Substitutions in a minibinder against a Nocardia DUF4254 protein

A tryptophan on a loop is the most distinctive residue of this site, which is otherwise largely helical. The target is a DUF4254 domain-containing protein from Nocardia, possibly a single domain of it, and the binder is a 71-residue helical minibinder. All structures and binding changes here come from computation, and none has been checked by experiment.

Target sequence: MTSTAFEQDSPLPTGMTILGAVLGWSEGEDLADPILAGAVELVEIARAEGLAGERLSAARAEQMRRIDTAVAEALPVPSIATPPHTETVAMSLARMASYAARLDDSHTATSLIMVWGPLFELAVALDGLLTDLAVGRRRVPLSIWWAGLGATAHTPEHP

Starting binder: DEARKLAKLVIEAMSGDSGVSEDSVQGLISAARKEAMKLFSELENTDDKEEVKEILKIIYLLVKALKKASR

Here is the predicted structure of the unmutated complex.
């Protein structure tokens, strides 16, 4: 008997899996997972922005929305009493994507290490966050569960 | 080469495919941690961008295996 059977996965990917996906170092991970796919798209957007010198804010916002929708669908709605984290998962992934895109611009060993360090540290921190979200130890802002409600802005102001 | 083989062995041990005991898993974890620290030390002596990328990828694989093992 083994308590380490890994066929039973968390409803969310790990921070290390996301790091591999954004670096193109995937090891057979399911890139159809909307969180992983969104992270990869955020890297491509950041790369395109760097090459063109243009902001692709609408494209980035769409991918961030898709990521947070997938997070909200993967988790039960948390209690408001659950300790909050200040940022959404998509916000953390956008920062990771920005670092990953900068690796392409790193022309020396030193500059590559300088970008890798913060990227790796962010991935480790995100791994902890995703674990806590999956077990209900922390929550992200409740707005990711209420995005559809905001679309009905004609609703009366009363409770 | 050795770091990649070590990362694979840690992953296989955690899956239970090889029938590796708990004591053997701890030994593999200790070896992976030692190799990762050695590779970090080597980065300071490397000026070649492509060699640095390869070392960082190996460190990534070792850390991923170690974190999986700690769950």
């Amino acid at each position: 008997m083994t308590s380490t059977a890994f066929e039973q996965d968390s409803p969310l990917p790990t921070g290390m899996t996301i790091l591999g996906a954004v670096l193109g170092w995937s090891e057979g991970e399911d890139l159809a997972d909307p969180i992983l796919a969104g992270a990869v798209e955020l890297v491509e957007i950041a790369r395109a922005e760097g090459l063109a010198g243009e902001r692709l804010s609408a494209a980035r916002a769409e991918q961030m929305r898709r990521i947070d929708t997938a997070v909200a669908e993967a988790l039960p709605v948390p209690s408001i009493a659950t300790p909050p984290h200040t940022e959404t998962v998509a916000m953390s992934l956008a920062r990771m994507a920005s670092y990953a895109a900068r690796l392409d611009d790193s022309h020396t060993a030193t500059s590559l290490i300088m970008v890798w360090g913060p990227l790796f540290e962010l991935a480790v921190a995100l791994d902890g966050l995703l674990t806590d979200l999956a077990v209900g130890r922390r929550r992200v802002p409740l707005s990711i569960w209420w995005a559809g409600l905001g679309a009905t802005a004609h609703t009366p102001e009363h409770p | 080469d050795e770091a990649r083989k070590l990362a694979k062995l840690v992953i296989e041990a955690m899956s239970g495919d090889s029938g590796v005991s708990e004591d053997s898993v701890q030994g593999l974890i200790s070896a992976a941690r030692k190799e990762a620290m050695k590779l970090f030390s080597e980065l300071e002596n490397t000026d070649d961008k492509e060699e640095v990328k390869e070392i960082l990828k190996i460190i990534y694989l070792l850390v991923k295996a170690l974190k999986k093992a700690s769950r």

The loop tryptophan is the target's Trp25, and the binder approaches the site with its third helix. Every substitution is in the binder, and each mutant is compared with the working design, the best found up to that point.

1. M14V, V52Y and R71H together rank worse. Binder Val52 rests against the target's Ala109 and Ile113, while Met14 and Arg71 have no lasting contacts. The mutant cannot be placed reliably on the target. A tyrosine may be too large for the valine's space, though its effect is not isolated.

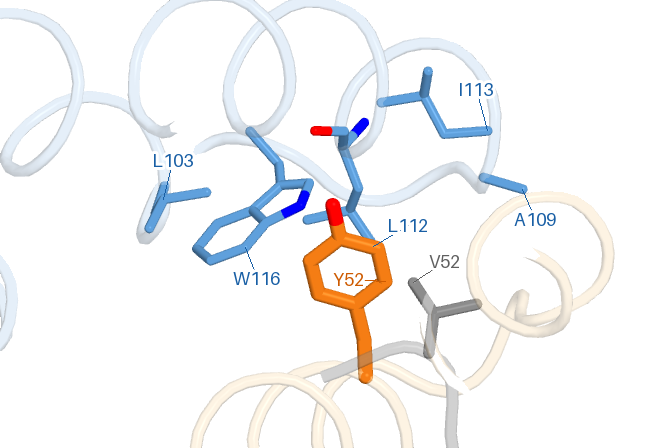
V52Y near Ala109, Leu112 and Ile113, with the old side chain in gray, the new one in orange and target residues in blue. Dashes in these pictures mark polar contacts in a single prediction; the text follows the consensus of the predictions, so the two can differ.

2. With S15G, Y60R and K67S, computed binding goes down. Binder Tyr60 hydrogen-bonds to the backbone of target Met16 and lies against Leu19, Gly20, Trp25 and Trp116. Binder Lys67 pairs with target Asp127, and Ser15 has no partner. The mutant's position is uncertain, but arginine seems a poor match for the tyrosine's mostly nonpolar surroundings.

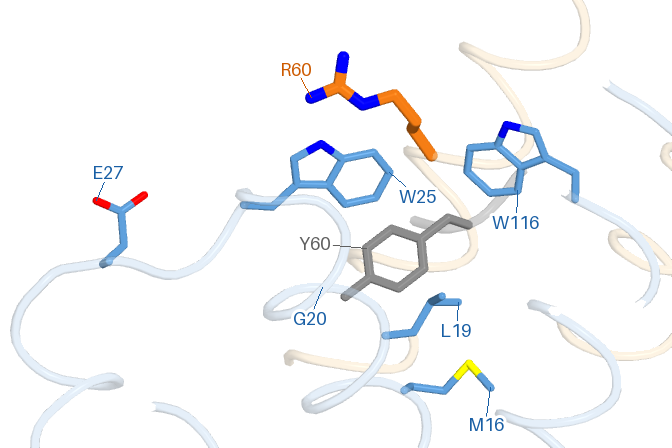
Y60R beside target Met16, Leu19, Gly20, Trp25 and Trp116.

3. K57E is predicted to destabilize the complex. Binder Lys57 lies against target Trp25, and with glutamate no dependable binding mode emerges. A long chain with a positive tip generally suits an indole ring, so a shorter, negative one probably fits less well.

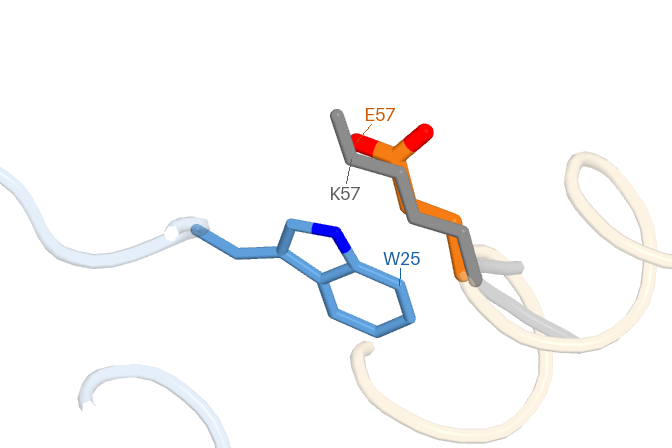
K57E next to target Trp25.

4. For Y60L, the predicted effect is negative, and the binder's placement becomes unclear. Leucine is hydrophobic, but it cannot hydrogen-bond to the backbone of target Met16 or lay a flat ring near Gly20 and Trp25. Greasiness alone appears insufficient here.

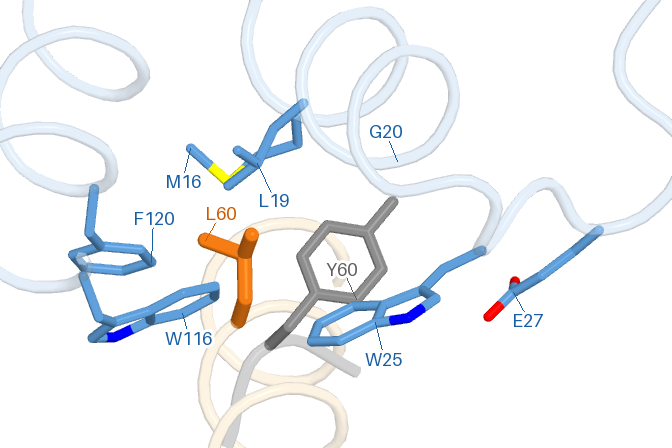
Y60L laid onto the earlier design's pose, near target Met16, Gly20 and Trp25.

5. K67D ranks better. Binder Lys67, in the third helix, touches target Met16 and forms a salt bridge with Asp127. The aspartate keeps the Met16 contact but puts a negative charge beside Asp127, which should be unfavorable. The contacts do not explain the gain. K67D enters the working design.

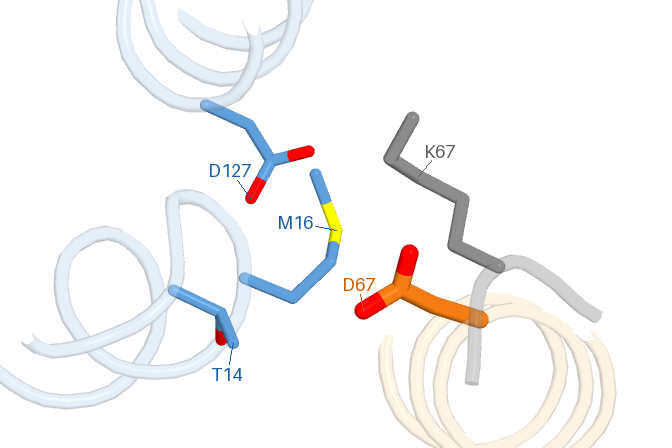
K67D with target Thr14, Met16 and Asp127.

6. With K49L, V52A and V63N, predicted affinity increases. Binder Leu49 gives up the lysine's hydrogen bond to the backbone of target Ser106 but stays against His107, Thr108 and Leu112. Ala52 retains only Ala109, losing Leu112 and Ile113, and Asn63 meets Phe120 as the valine did. Meanwhile, binder Leu43 reaches target Ile113 and binder Lys53 regains contact with Leu112. The smaller alanine may let its neighbors settle closer, but no single substitution can take the credit. All three are carried forward.

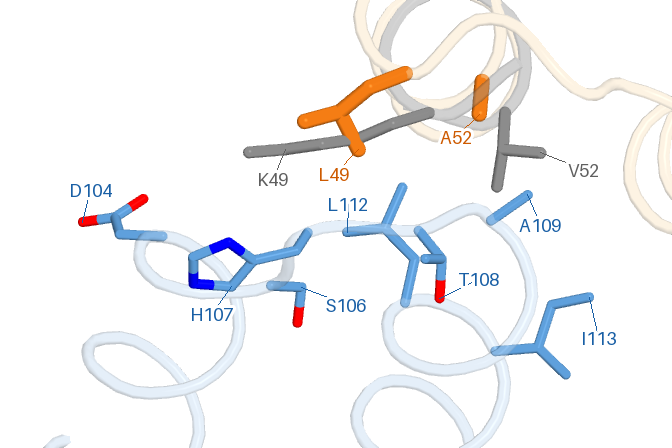
K49L and V52A near target Ser106, His107, Thr108, Ala109, Leu112 and Ile113.

7. A52R, K53G and K64E rank far worse. In the working design these positions meet target Ala109, Leu112 and Met16, respectively, and Lys64 also pairs with target Glu29. The mutant has no trustworthy placement. Arginine could crowd Ala109, glycine removes a packing side chain and tends to weaken helices, and glutamate could repel Glu29.

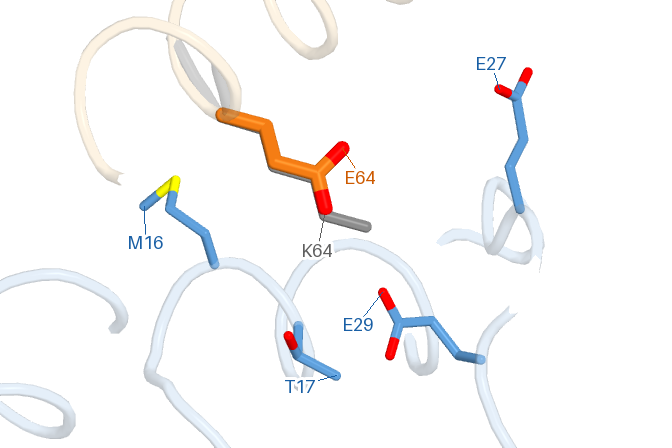
K64E laid onto the earlier design's pose, near target Met16, Glu27 and Glu29.

8. T46A, Y60D and L61D send computed binding sharply down. Binder Thr46, in a loop, only grazes target Ala109, and Leu61 only brushes Glu27. The likelier problem is replacing the Tyr60 ring with a short acid beside target Leu19 and Trp25, although the new complex is too uncertain to show this.

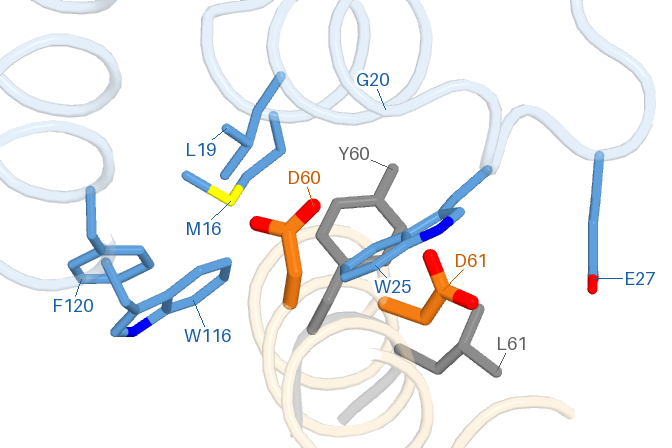
Y60D and L61D laid onto the earlier design's pose, near target Leu19, Trp25 and Glu27.

9. For A52L, L56Y and K57Q, the predicted effect is strongly negative, with no settled binding mode. Binder Leu56 sits among target Trp25, Leu103 and Trp116, a turn from where Ala52 meets Ala109. Enlarging both may overfill the interface, while glutamine takes away the positive charge beside Trp25.

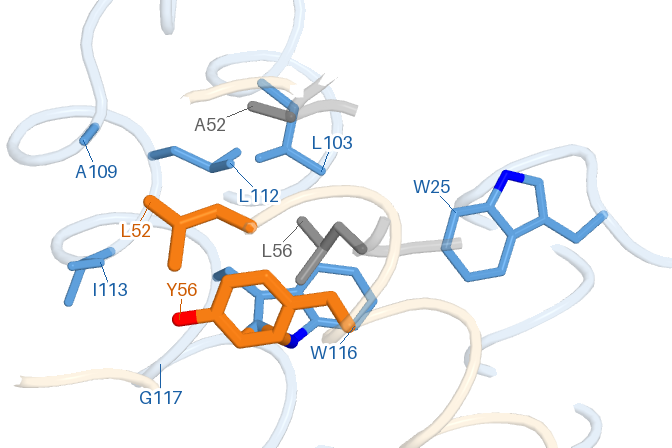
L56Y and A52L among target Trp25, Leu103, Ala109 and Trp116.

10. With K57L, K64N and R71N, predicted affinity decreases greatly. The binder's terminal Arg71 by now rests on target Thr14 and forms a salt bridge with Asp127. The mutant removes this positive charge along with those beside target Trp25 and Glu29. Its placement is unreliable, so the losses cannot be apportioned.

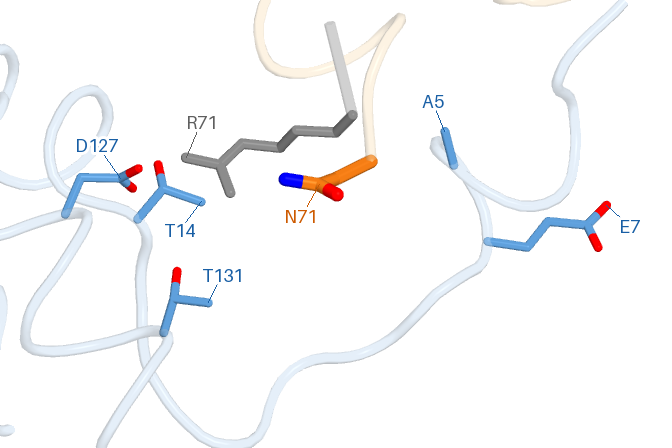
R71N near target Glu7, Thr14 and Asp127.

11. L43H, T46A and K57R are predicted to destabilize the complex severely, and no clear arrangement emerges. Leu43, in the binder's second helix, covers target Ile113, which a polar histidine would probably do less well. Thr46 has little contact to lose. Arginine preserves the charge beside target Trp25 but changes the shape.

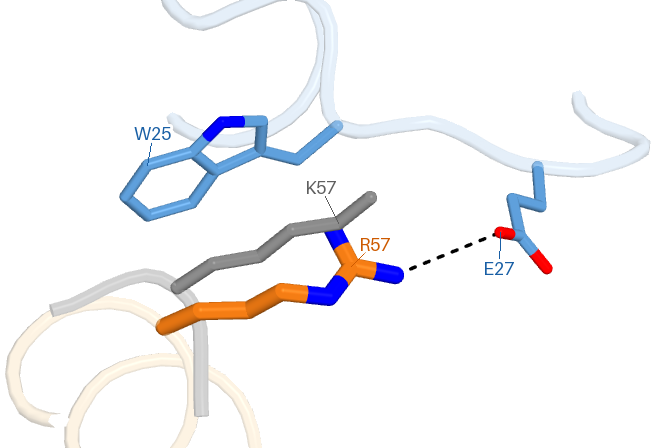
K57R beside target Trp25 and Glu27.

12. L49E, K57R and R71Y rank much worse. Glutamate brings a charge to where binder Leu49 meets target His107, Thr108 and Leu112, and tyrosine cannot form a salt bridge with target Asp127. The mutant is not convincingly placed. K57R again comes with other changes, so its own effect remains unknown.

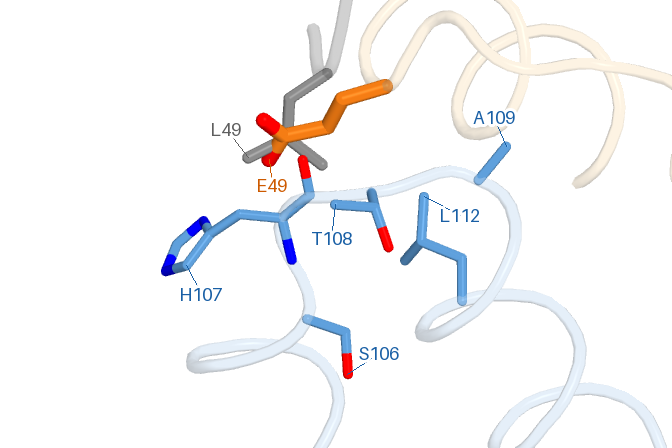
L49E near target His107, Thr108 and Leu112.

13. With L43Y, Y60F and R71K, computed binding goes down steeply. Phenylalanine keeps the ring but lacks the hydroxyl for bonding to the backbone of target Met16. That loss may matter, but so may a larger residue against target Ile113 or a shorter one reaching for Asp127. The structure is too doubtful to decide.

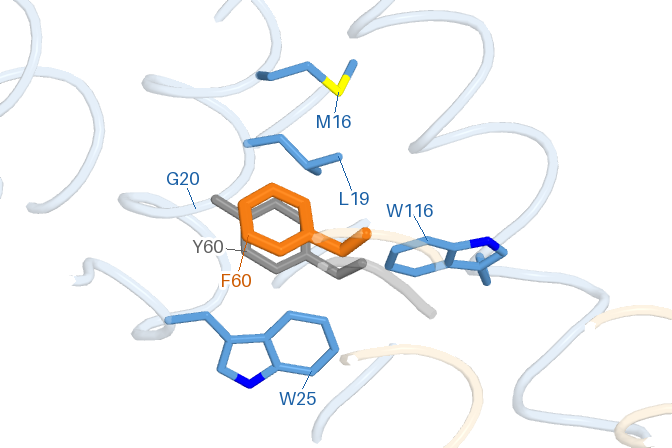
Y60F with target Met16, Leu19, Gly20 and Trp25.

14. S15R leaves predicted affinity essentially unchanged. Ser15, in the binder's first helix, has no regular target partner, and arginine only skims target Phe6. So marginal a contact apparently adds little, and the serine stays.

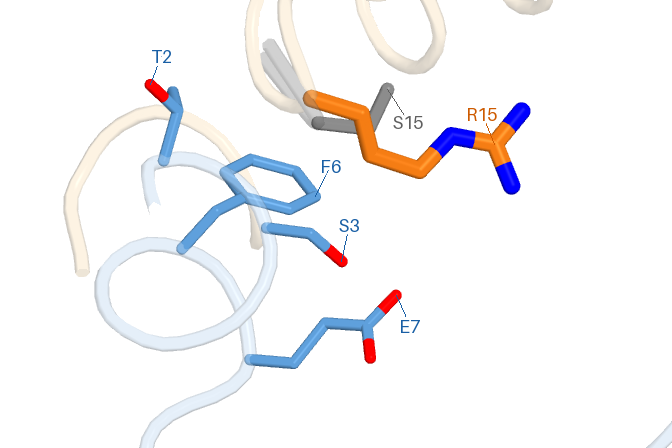
S15R near target Phe6 and Glu7.

15. A52M, K57Y and Y60A have a large negative predicted effect, leaving the binder's position unresolved. Alanine removes the ring and hydroxyl that engage target Met16, Leu19 and Gly20. A tyrosine at neighboring position 57, beside target Trp25, does not compensate in this combination, and methionine may crowd target Ala109.

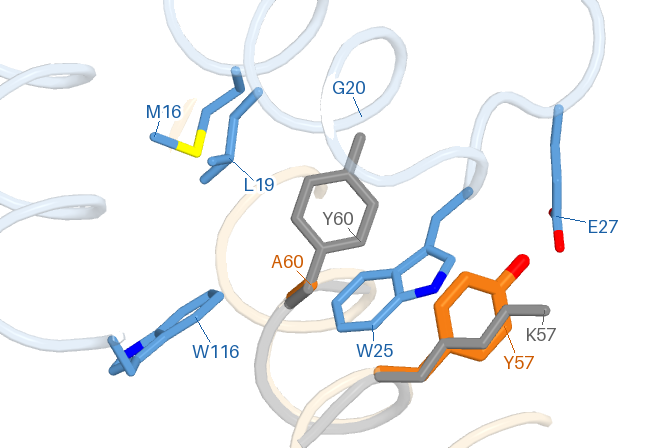
Y60A and K57Y laid onto the earlier design's pose, near target Met16, Leu19, Gly20 and Trp25.

16. K53N, K64E and R71I rank far worse, without a credible binding mode. Asparagine offers target Leu112 less nonpolar surface than lysine does. The other two substitutions remove positive charges facing target Glu29 and Asp127, and the added acid may compound the problem on this negatively charged surface.

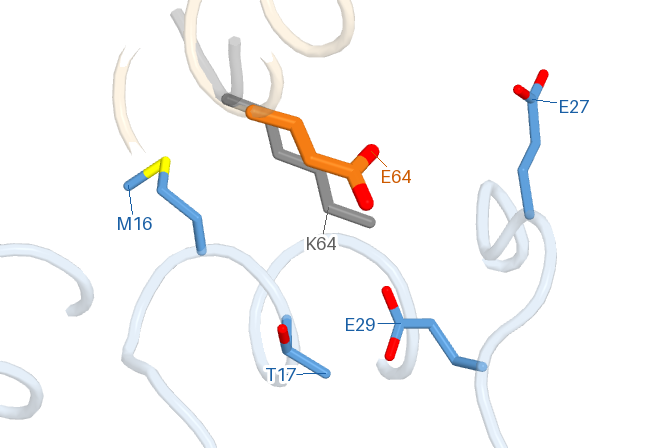
K64E laid onto the earlier design's pose, beside target Met16, Glu27 and Glu29.

17. S18D ranks about the same. The position lies in a binder loop, and neither serine nor aspartate holds a contact with the target, which fits the neutral result. The working design is unchanged.

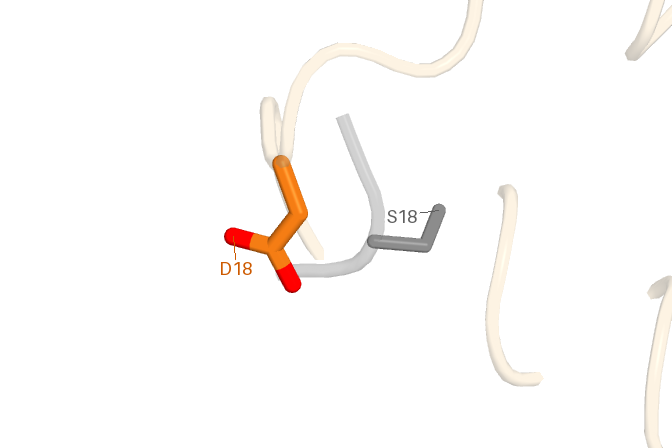
S18D with the old binder laid onto the new pose and no target residue close enough to draw.

18. S21P, K64Y and A65Q are predicted to stabilize the complex. Binder Tyr64 stays against target Met16 but gives up the lysine's salt bridge with Glu29, so that pairing appears dispensable. An aromatic ring is a good partner for methionine and may account for the gain. Pro21, in a loop, and Gln65 remain clear of the target, though either could help indirectly. All three join the working design.

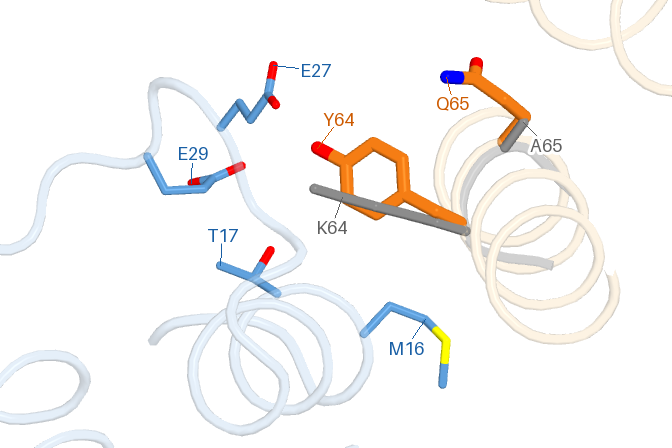
K64Y and A65Q near target Met16, Glu27 and Glu29.

19. With E44A, K57Y and Y60T, predicted affinity decreases markedly, and the complex is poorly defined. Binder Glu44 makes only a glancing contact with target Ile113. Threonine has a hydroxyl but is probably too short to reach the Met16 backbone or cover Leu19 and Gly20, and the lysine against target Trp25 is lost too.

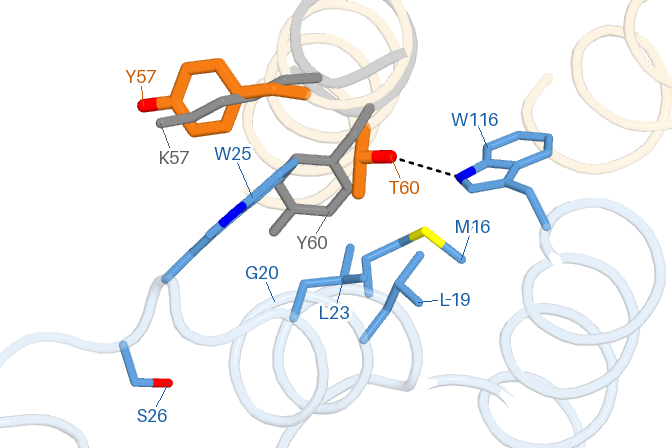
Y60T and K57Y near target Met16, Leu19, Gly20 and Trp25.

The best design overall is mutant 18, carrying S21P, K49L, V52A, V63N, K64Y, A65Q and K67D. It ranks far better than the starting binder, and its interface is predicted with confidence.

Final binder: DEARKLAKLVIEAMSGDSGVPEDSVQGLISAARKEAMKLFSELENTDDLEEAKEILKIIYLLNYQLDKASR

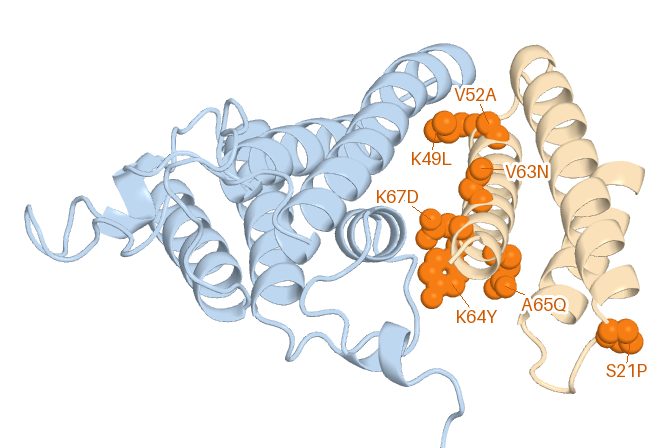
The whole final complex, with the target in pale blue, the binder in pale orange and side chains that differ from the start as orange spheres.

The predictions favor a binder that lays one helix across the target's hydrophobic surface around Trp25. They want tyrosine at binder position 60, with its ring against target Leu19, Gly20 and Trp25 and a hydrogen bond to the Met16 backbone. They also favor lysine at 57 against Trp25. Every mutant altering either position ranks worse, although only Y60L and K57E are tested alone. Binder Leu56 completes this center, contacting target Trp25, Leu103, Leu112 and Trp116.

Toward one end, the favored combination is a small residue at binder position 52 against target Ala109, leucines at 43 and 49 against Ile113 and the His107 loop, and the long chain of Lys53 against Leu112. Toward the other, binder Asn63 meets target Phe120, Tyr64 and Asp67 meet Met16, and Arg71 reaches Glu7, Thr14 and Asp127. Salt bridges are an unreliable guide here, since those from positions 64 and 67 both disappear as the ranking improves.

The predictions argue against replacing binder Tyr60 and against an acid at 57. More tentatively, because the evidence comes from combined substitutions, they disfavor bulk at 52 or 56, an acid at 49 or 64, and loss of Arg71. The substitutions tried alone at peripheral positions 15 and 18 make little difference to computed binding.